A minibinder against ADP-ribosylation/crystallin J1

The starting design was a helical minibinder of 70 residues, set against a largely loop-built surface of a bacterial ADP-ribosylation/crystallin J1 protein. Every structure and binding outcome described here was computed rather than measured.

Target sequence: MTAIRPKTTVLYRPIGRKELDLIAESGFLAFPPRLPGQPIFYPVLNESYATQIARDWNTNDAASGFVGFVTRFRVRSAFLARYEVKTVGGSAHQEYWIPAEDLDEFNQNLDGPIEVIAEFLPRGRSA

Starting binder sequence: MSERAREAKRIFEEMKKFMTEEQIENFKRVIREMVEAVRRGEKPEIPEEYQDHLFNFIFKGALDGPADLF

Co-folded model of the target and the binder:
């Protein structure tokens, strides 16, 4: 018996404590809805880009709880084909811009769980 | 005008395609308030709604640009 599996694209997202808690409440199956002032959801293509943001930005951000996490997840490539890849600042800084109204459908196109692959604390802390 | 300011302006023009007029005006107001706080020597508080790297990219560009970049 051969299972047919749709092609998937690996994406990343740097997050803080509050977003991680909400993801965990979903069983690691969904990103939380956007707030009213957040018209776009920004998954990024490059792990190094997400890592840089989590380590350098989220750890200094009060709303993030001064902690950064890098999440990794797979999304059905056919869904992503509806959107363009945007470059922000440099060629290694690539991301999709998913309209907030499409986020529920984005979550339905996740293939497998959202994984936390790194955690960063402010400089001077150890594991 | 710096390259960061020019890129921030370009990126913001693309972001507007996803935004209502009210969202655009609120985004501009928050950027302006944060830039003014930095220029007063204060650490700006980033509202939770604007906590992401793209907002930060625009904000950093705005610090490099003229007072009314947008």
């Amino acid at each position: 018996m051969t299972a047919i599996r749709p092609k998937t694209t690996v994406l990343y997202r740097p997050i803080g404590r509050k977003e991680l808690d909400l993801i965990a409440e979903s069983g690691f199956l969904a990103f939380p809805p956007r707030l009213p002032g957040q018209p776009i959801f920004y998954p990024v293509l490059n792990e190094s880009y997400a890592t840089q943001i989590a380590r350098d930005w989220n750890t200094n951000d009060a709303a993030s709880g001064f902690v950064g996490f890098v999440t990794r997840f797979r999304v059905r490539s056919a869904f992503l084909a509806r959107y363009e890849v945007k470059t922000v600042g440099g060629s290694a800084h690539q991301e999709y811009w998913i309209p907030a109204e499409d986020l529920d459908e984005f979550n339905q196109n996740l293939d497998g769980p959202i994984e936390v692959i790194a955690e960063f604390l402010p400089r001077g802390r150890s594991a | 005008m710096s390259e960061r300011a020019r890129e921030a302006k370009r990126i913001f023009e693309e972001m507007k395609k996803f935004m209502t007029e009210e969202q655009i005006e609120n985004f501009k107001r928050v950027i302006r308030e944060m830039v003014e706080a930095v220029r007063r020597g204060e650490k700006p508080e980033i509202p939770e709604e604007y906590q992401d790297h793209l907002f930060n990219f625009i904000f950093k560009g705005a610090l490099d640009g003229p007072a009314d970049l947008f």

On the binder's first helix, I11, M15 and F18 gathered around target W97, while E14 formed a salt bridge with target K86. A binder loop ran past target L35, G37 and Q38, its E48 pairing with target K18. From the third helix, H53, L54, N56 and F57 reached a surface that included target Y42, I53, W57 and V88. Each mutant was made from the best design so far, the incumbent, and judged against it.

With E14K/Y50F in place, the binder was predicted to underperform the incumbent. Lysine at binder position 14 still touched target W97, but the salt bridge was gone, a positive charge having replaced the partner of target K86. Binder Y50 had only grazed target G37, and phenylalanine found no lasting contact. Charge reversal was a plausible cause, though the swaps were not separated.

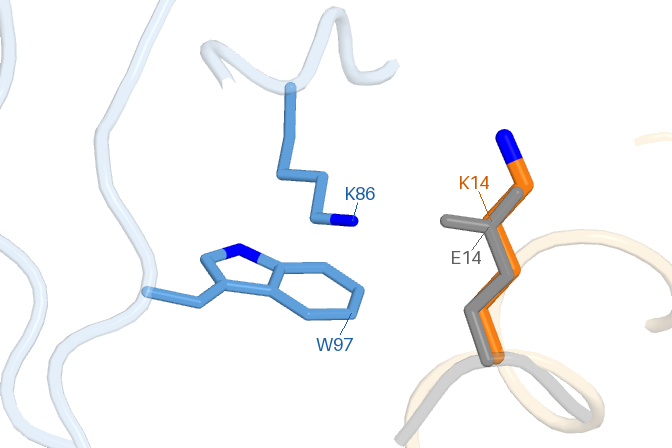
E14K beside target K86 and W97, with the old side chain in gray, the new one in orange and target residues in blue. In every panel, a dashed line is a polar contact in that particular model; the discussion ignores those that don't recur across predictions.

Once E48V was introduced, the modelled interaction persisted essentially unaltered. Valine in the binder loop kept the contact with target L35 and gave up the salt bridge to target K18. That ion pair apparently contributed little on balance, as often happens where water competes for both charges. The swap was not kept.

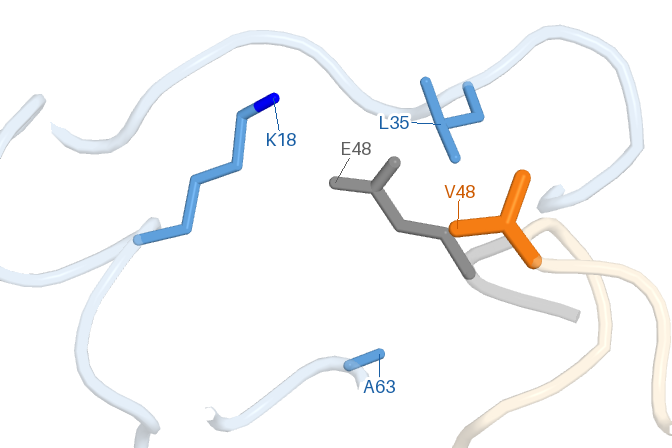
E48V with target K18, L35 and A63.

Introducing I11S/E48L decreased the binder's predicted affinity. Leucine at binder position 48 behaved much as valine had, retaining only target L35. On the first helix, I11 had rested against target V88 and W97, which the small, polar serine scarcely reached. The lost hydrophobic contact seemed the likelier cause, although a cost from leucine could not be excluded.

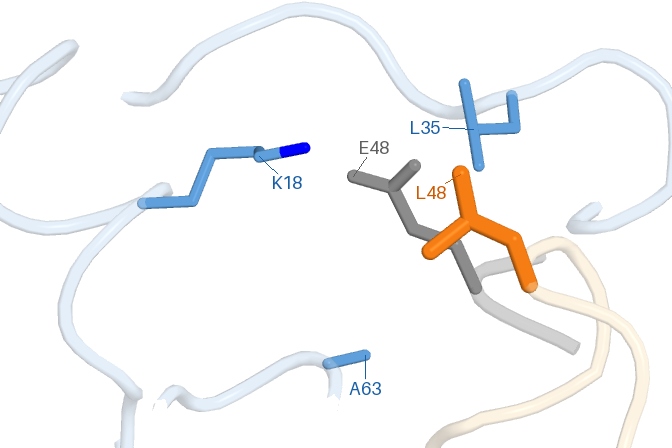
E48L with target K18, L35 and A63.

The E14I/Q23H mutant was expected to bind far less avidly than the incumbent. It removed both the carboxylate that paired with target K86 and the second-helix glutamine that hydrogen-bonded to the backbone of target P36. The binder could not be placed reliably on the target, so there were no new contacts to interpret.

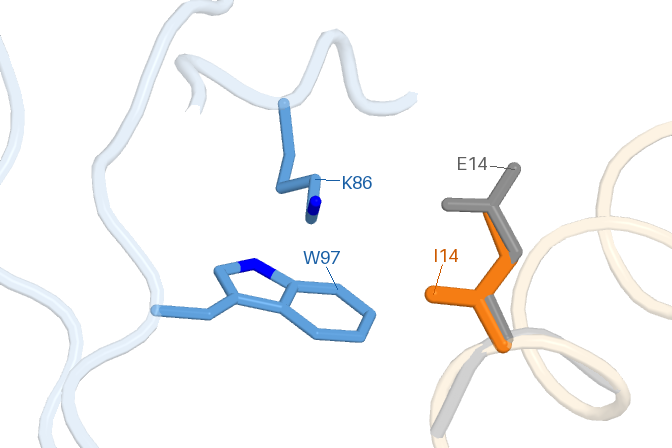
E14I with target K86 and W97.

In the L54R variant, the predicted interaction was strengthened. Leucine on the binder's third helix had touched target Y42, V88 and W97. Arginine kept the first two and formed a salt bridge with target E95, which lost its hydrogen bond to binder H53. Arginine probably suited this mixed site because its long stem can lie against nonpolar groups while its tip reaches an acid. This mutant became the incumbent.

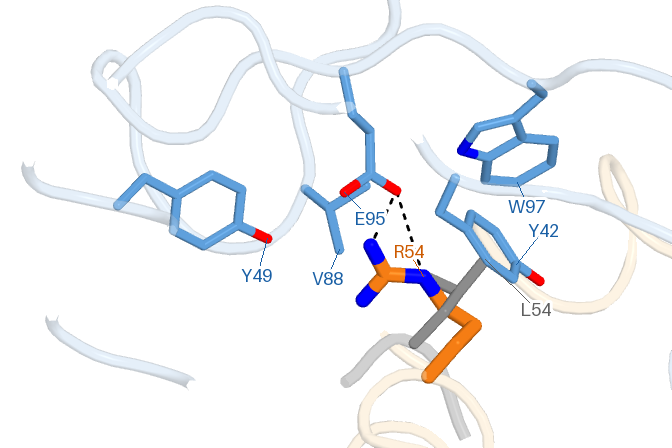
L54R with target Y42, Y49, V88, E95 and W97.

With F18H in place, the binder fell below the incumbent in the predictions. Phenylalanine on the first helix had lain against target I40, W97 and P99, whereas histidine no longer reached P99. The smaller, more polar ring presumably covered this hydrophobic patch less well.

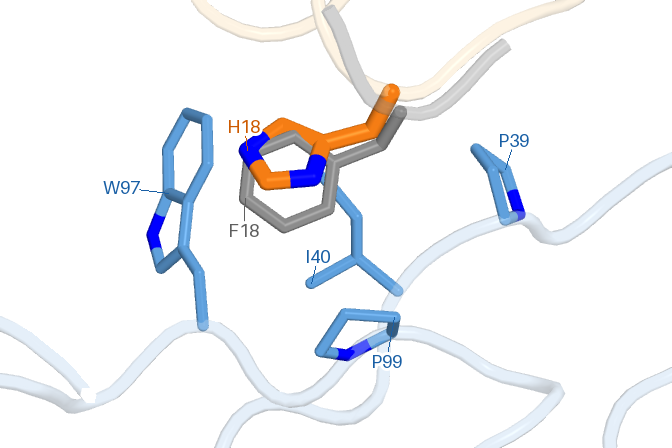
F18H with target P39, I40, W97 and P99.

Once N56M/F57Y was introduced, the computed interaction strengthened, and both third-helix swaps were carried forward. Methionine met target W57 as asparagine had, but its flexible, nonpolar side chain may have been a better partner for the indole ring. Tyrosine at binder position 57 kept phenylalanine's contact with target V88 and dropped the one with G89. Neither swap was tested alone, so the gain belonged to the pair.

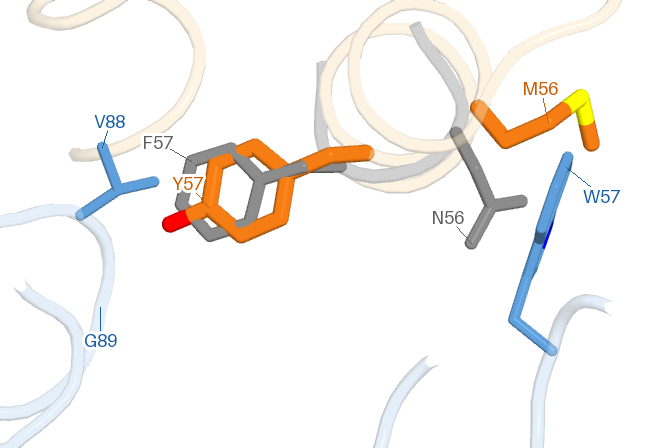
N56M and F57Y with target W57, V88 and G89.

Introducing M15K/Q51D lowered the predicted affinity. Lysine on the first helix retained methionine's contacts with target I40 and W97 and added a hydrogen bond to target Y42, but it brought a charge into nonpolar surroundings. In the binder loop, aspartate still touched target A63 while sitting close to the like-charged target D61. Either the cost of stripping water from lysine or repulsion between the acids could have outweighed the new bond.

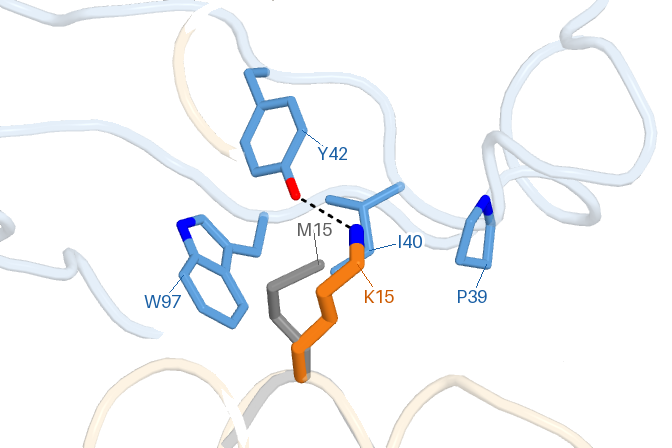
M15K with target P39, I40, Y42 and W97.

The E14L/R54L mutant was expected to bind much less avidly than the incumbent. The leucines offered nonpolar contact, to target W97 from position 14 and to target Y42, V88 and W97 from position 54, but the salt bridges to target K86 and E95 both disappeared. Binder H53 regained its hydrogen bond to E95, which apparently could not make up for the missing ion pairs.

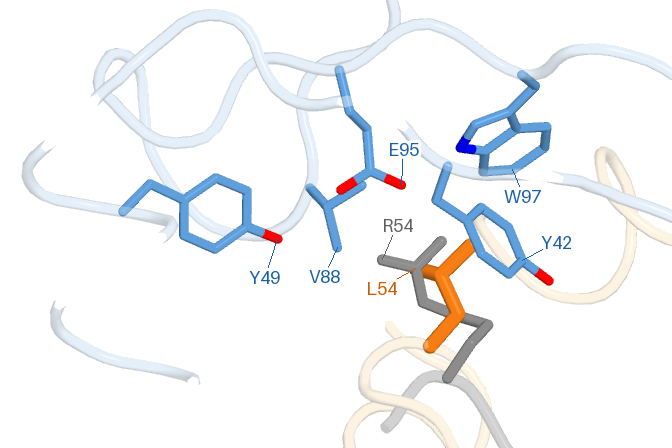
R54L with target Y42, Y49, V88, E95 and W97.

In the E49S/Q51Y variant, the modelled interaction was greatly weakened. Binder E49 had lain along target L35 and G37, with a backbone hydrogen bond to target Q38. Serine made only a backbone-to-backbone bond with G37, while the new tyrosine stayed against target A63 and took over the bonding to Q38. Binder E48 also lost touch with L35, suggesting that the loop had settled into a poorer fit.

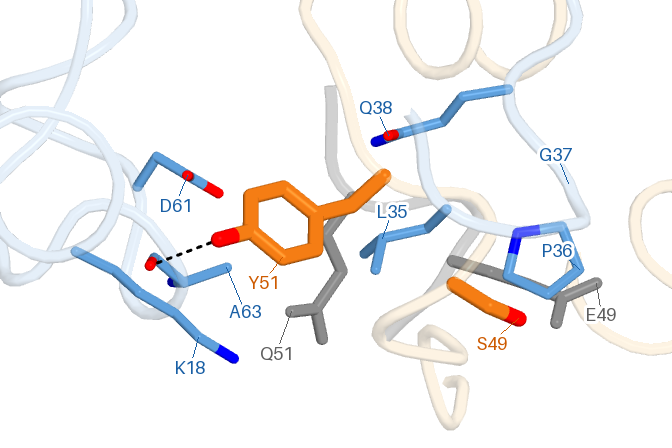
E49S and Q51Y with target L35, G37, Q38, D61 and A63.

With Q51E/R54L in place, the binder was predicted to fall far short of the incumbent. Glutamate in the binder loop touched more of the target than glutamine had, adding W57 and D61 and a hydrogen bond to the backbone of A63. Yet it again put an acid beside target D61, while leucine again forfeited the salt bridge to target E95. Charge matching seemed to matter more than the added contact.

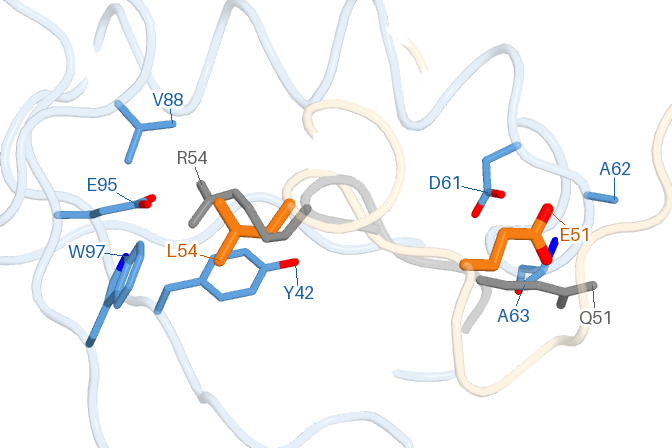
Q51E and R54L with target Y42, D61, A63, V88, E95 and W97.

Once H53I was introduced, the predicted interaction weakened. This third-helix position touched target I53 and W57 both before and after, so its own contacts did not explain the result. Elsewhere, binder R10 lost its hydrogen bond to the backbone of target T87, and binder Y57 left target V88. A branched side chain in place of a flat ring may have shifted how the binder sat.

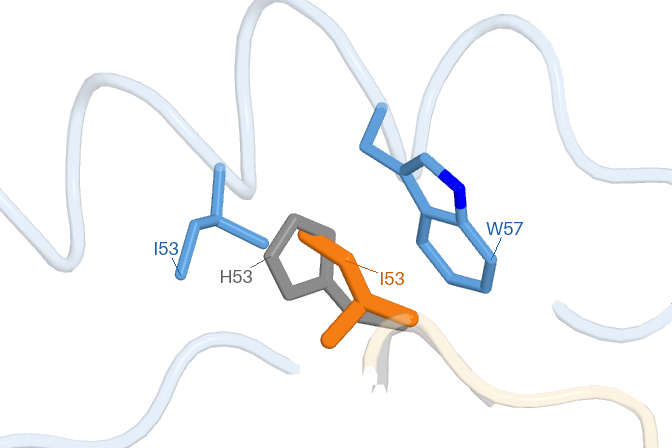
Binder swap H53I with target I53 and W57.

Introducing I11R/Y50H sharply decreased the computed affinity. Arginine still reached target V88 and W97, but placed a long, charged side chain where the first helix had offered a compact hydrophobic one, and binder R54 and Y57 both lost contact with V88. In the loop, histidine only brushed target G37, against which the incumbent's tyrosine had rested. Disruption around V88 was a reasonable explanation, though both swaps may have contributed.

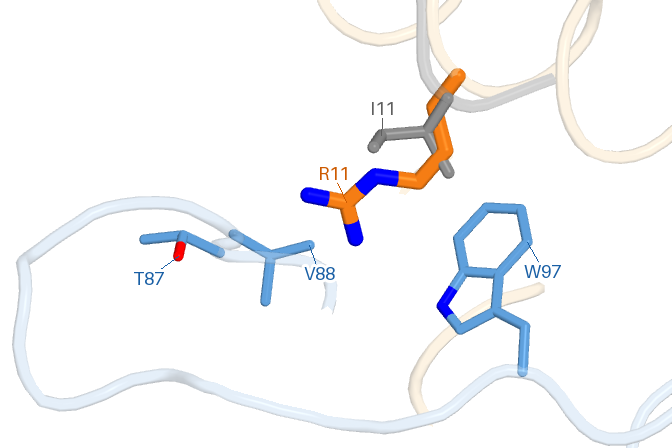
I11R with target T87, V88 and W97.

The E48W mutant was expected to bind less avidly than the incumbent. Tryptophan kept the loop's contact with target L35 and lost the salt bridge to target K18. Valine had shed the same bridge without penalty in the starting design, so the bulk of the indole was a more likely cause than the missing charge alone.

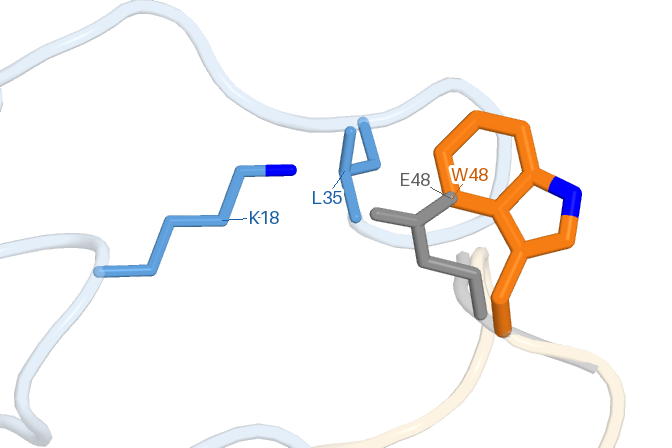
E48W with target K18 and L35.

In the M19Q/R54I variant, the predicted interaction was severely weakened. Binder M19, in the loop after the first helix, had leaned on target P39, which glutamine hardly touched. Isoleucine at position 54 preserved contact with target Y42 and V88 but could not pair with E95. This agreed with the other replacements of the arginine, although each came with a second swap that may have deepened the loss.

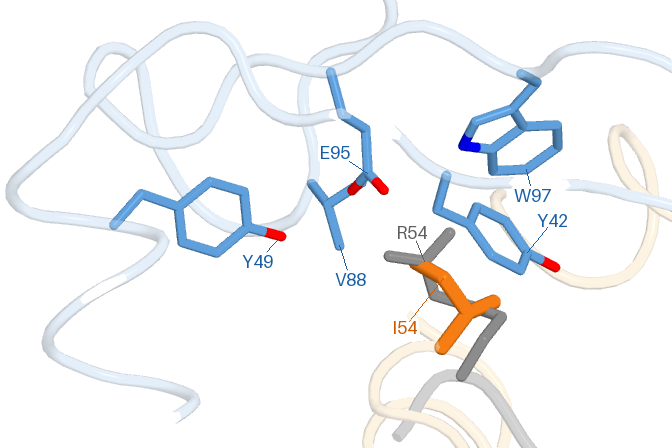
R54I with target Y42, Y49, V88, E95 and W97.

With F18Y/D52E in place, the binder was predicted to outperform the incumbent, and both swaps were kept. Tyrosine, unlike histidine, maintained phenylalanine's contacts with target I40, W97 and P99. In the binder loop, D52 had only skimmed target R34, Q38 and W57; glutamate, longer by one methylene, formed a salt bridge with R34 and settled against Q38. The extra reach offered an explanation, but its share could not be separated from that of the tyrosine.

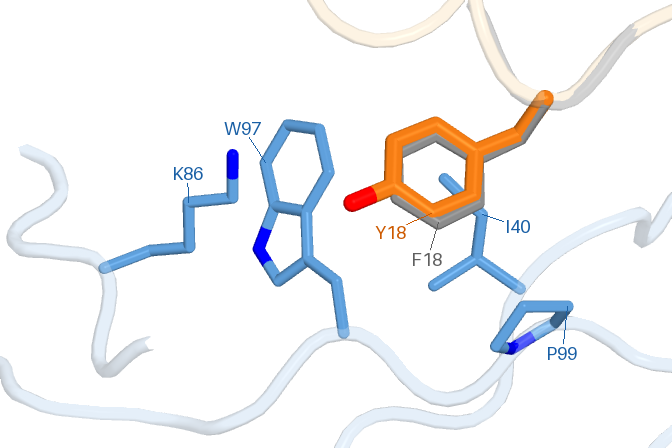
F18Y with target I40, K86, W97 and P99.

Once H53Y was introduced, the modelled interaction remained about as strong as before. Tyrosine lay against target I53 and W57 just as histidine had. Taken with the isoleucine result, this suggested that the site preferred a flat ring without requiring histidine itself. The incumbent was retained.

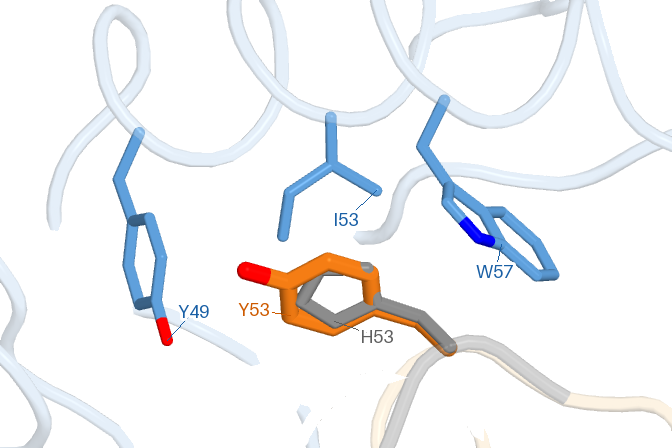
H53Y with target Y49, I53 and W57.

The best design overall carried F18Y/D52E/L54R/N56M/F57Y. It was predicted to bind far better than the starting design, and its interface was modelled with confidence.

Final binder sequence: MSERAREAKRIFEEMKKYMTEEQIENFKRVIREMVEAVRRGEKPEIPEEYQEHRFMYIFKGALDGPADLF

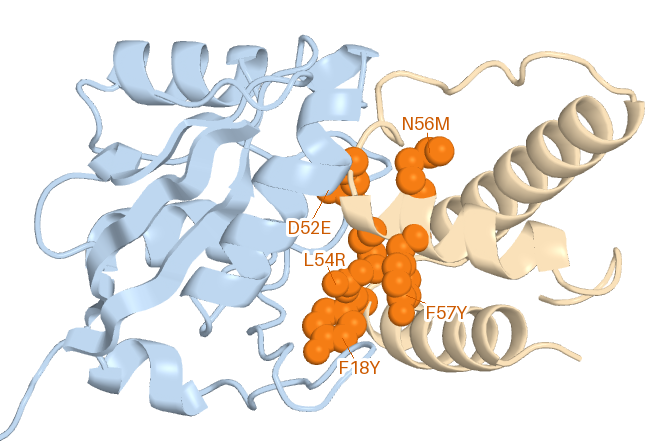
The whole final complex, with the target in pale blue, the binder in pale orange and the side chains that differ from the start as orange spheres.

The predictions favored a binder that covered the target's hydrophobic patch around I40, V88, W97 and P99, using nonpolar side chains at binder positions 11 and 15 and a large aromatic ring at 18, with M19 against target P39. At target W57 they favored a flat ring at binder position 53 and methionine at 56, the latter tested only alongside Y57, which ended without a steady contact. Around these patches, the preferred binder charges complemented the target's: arginine at 54 for E95, the best isolated gain, and, on the evidence of paired swaps, glutamate at 14 for K86 and at 52 for R34. The binder loop fared best with E49 along target L35 and G37 and a neutral glutamine at 51, while position 48 tolerated valine.

The changes to avoid, several of them inferred from double mutants, were polar or charged side chains on the hydrophobic patch, an acid beside target D61, a bulky ring at binder position 48, and any loss of the ion pairs with target K86 and E95.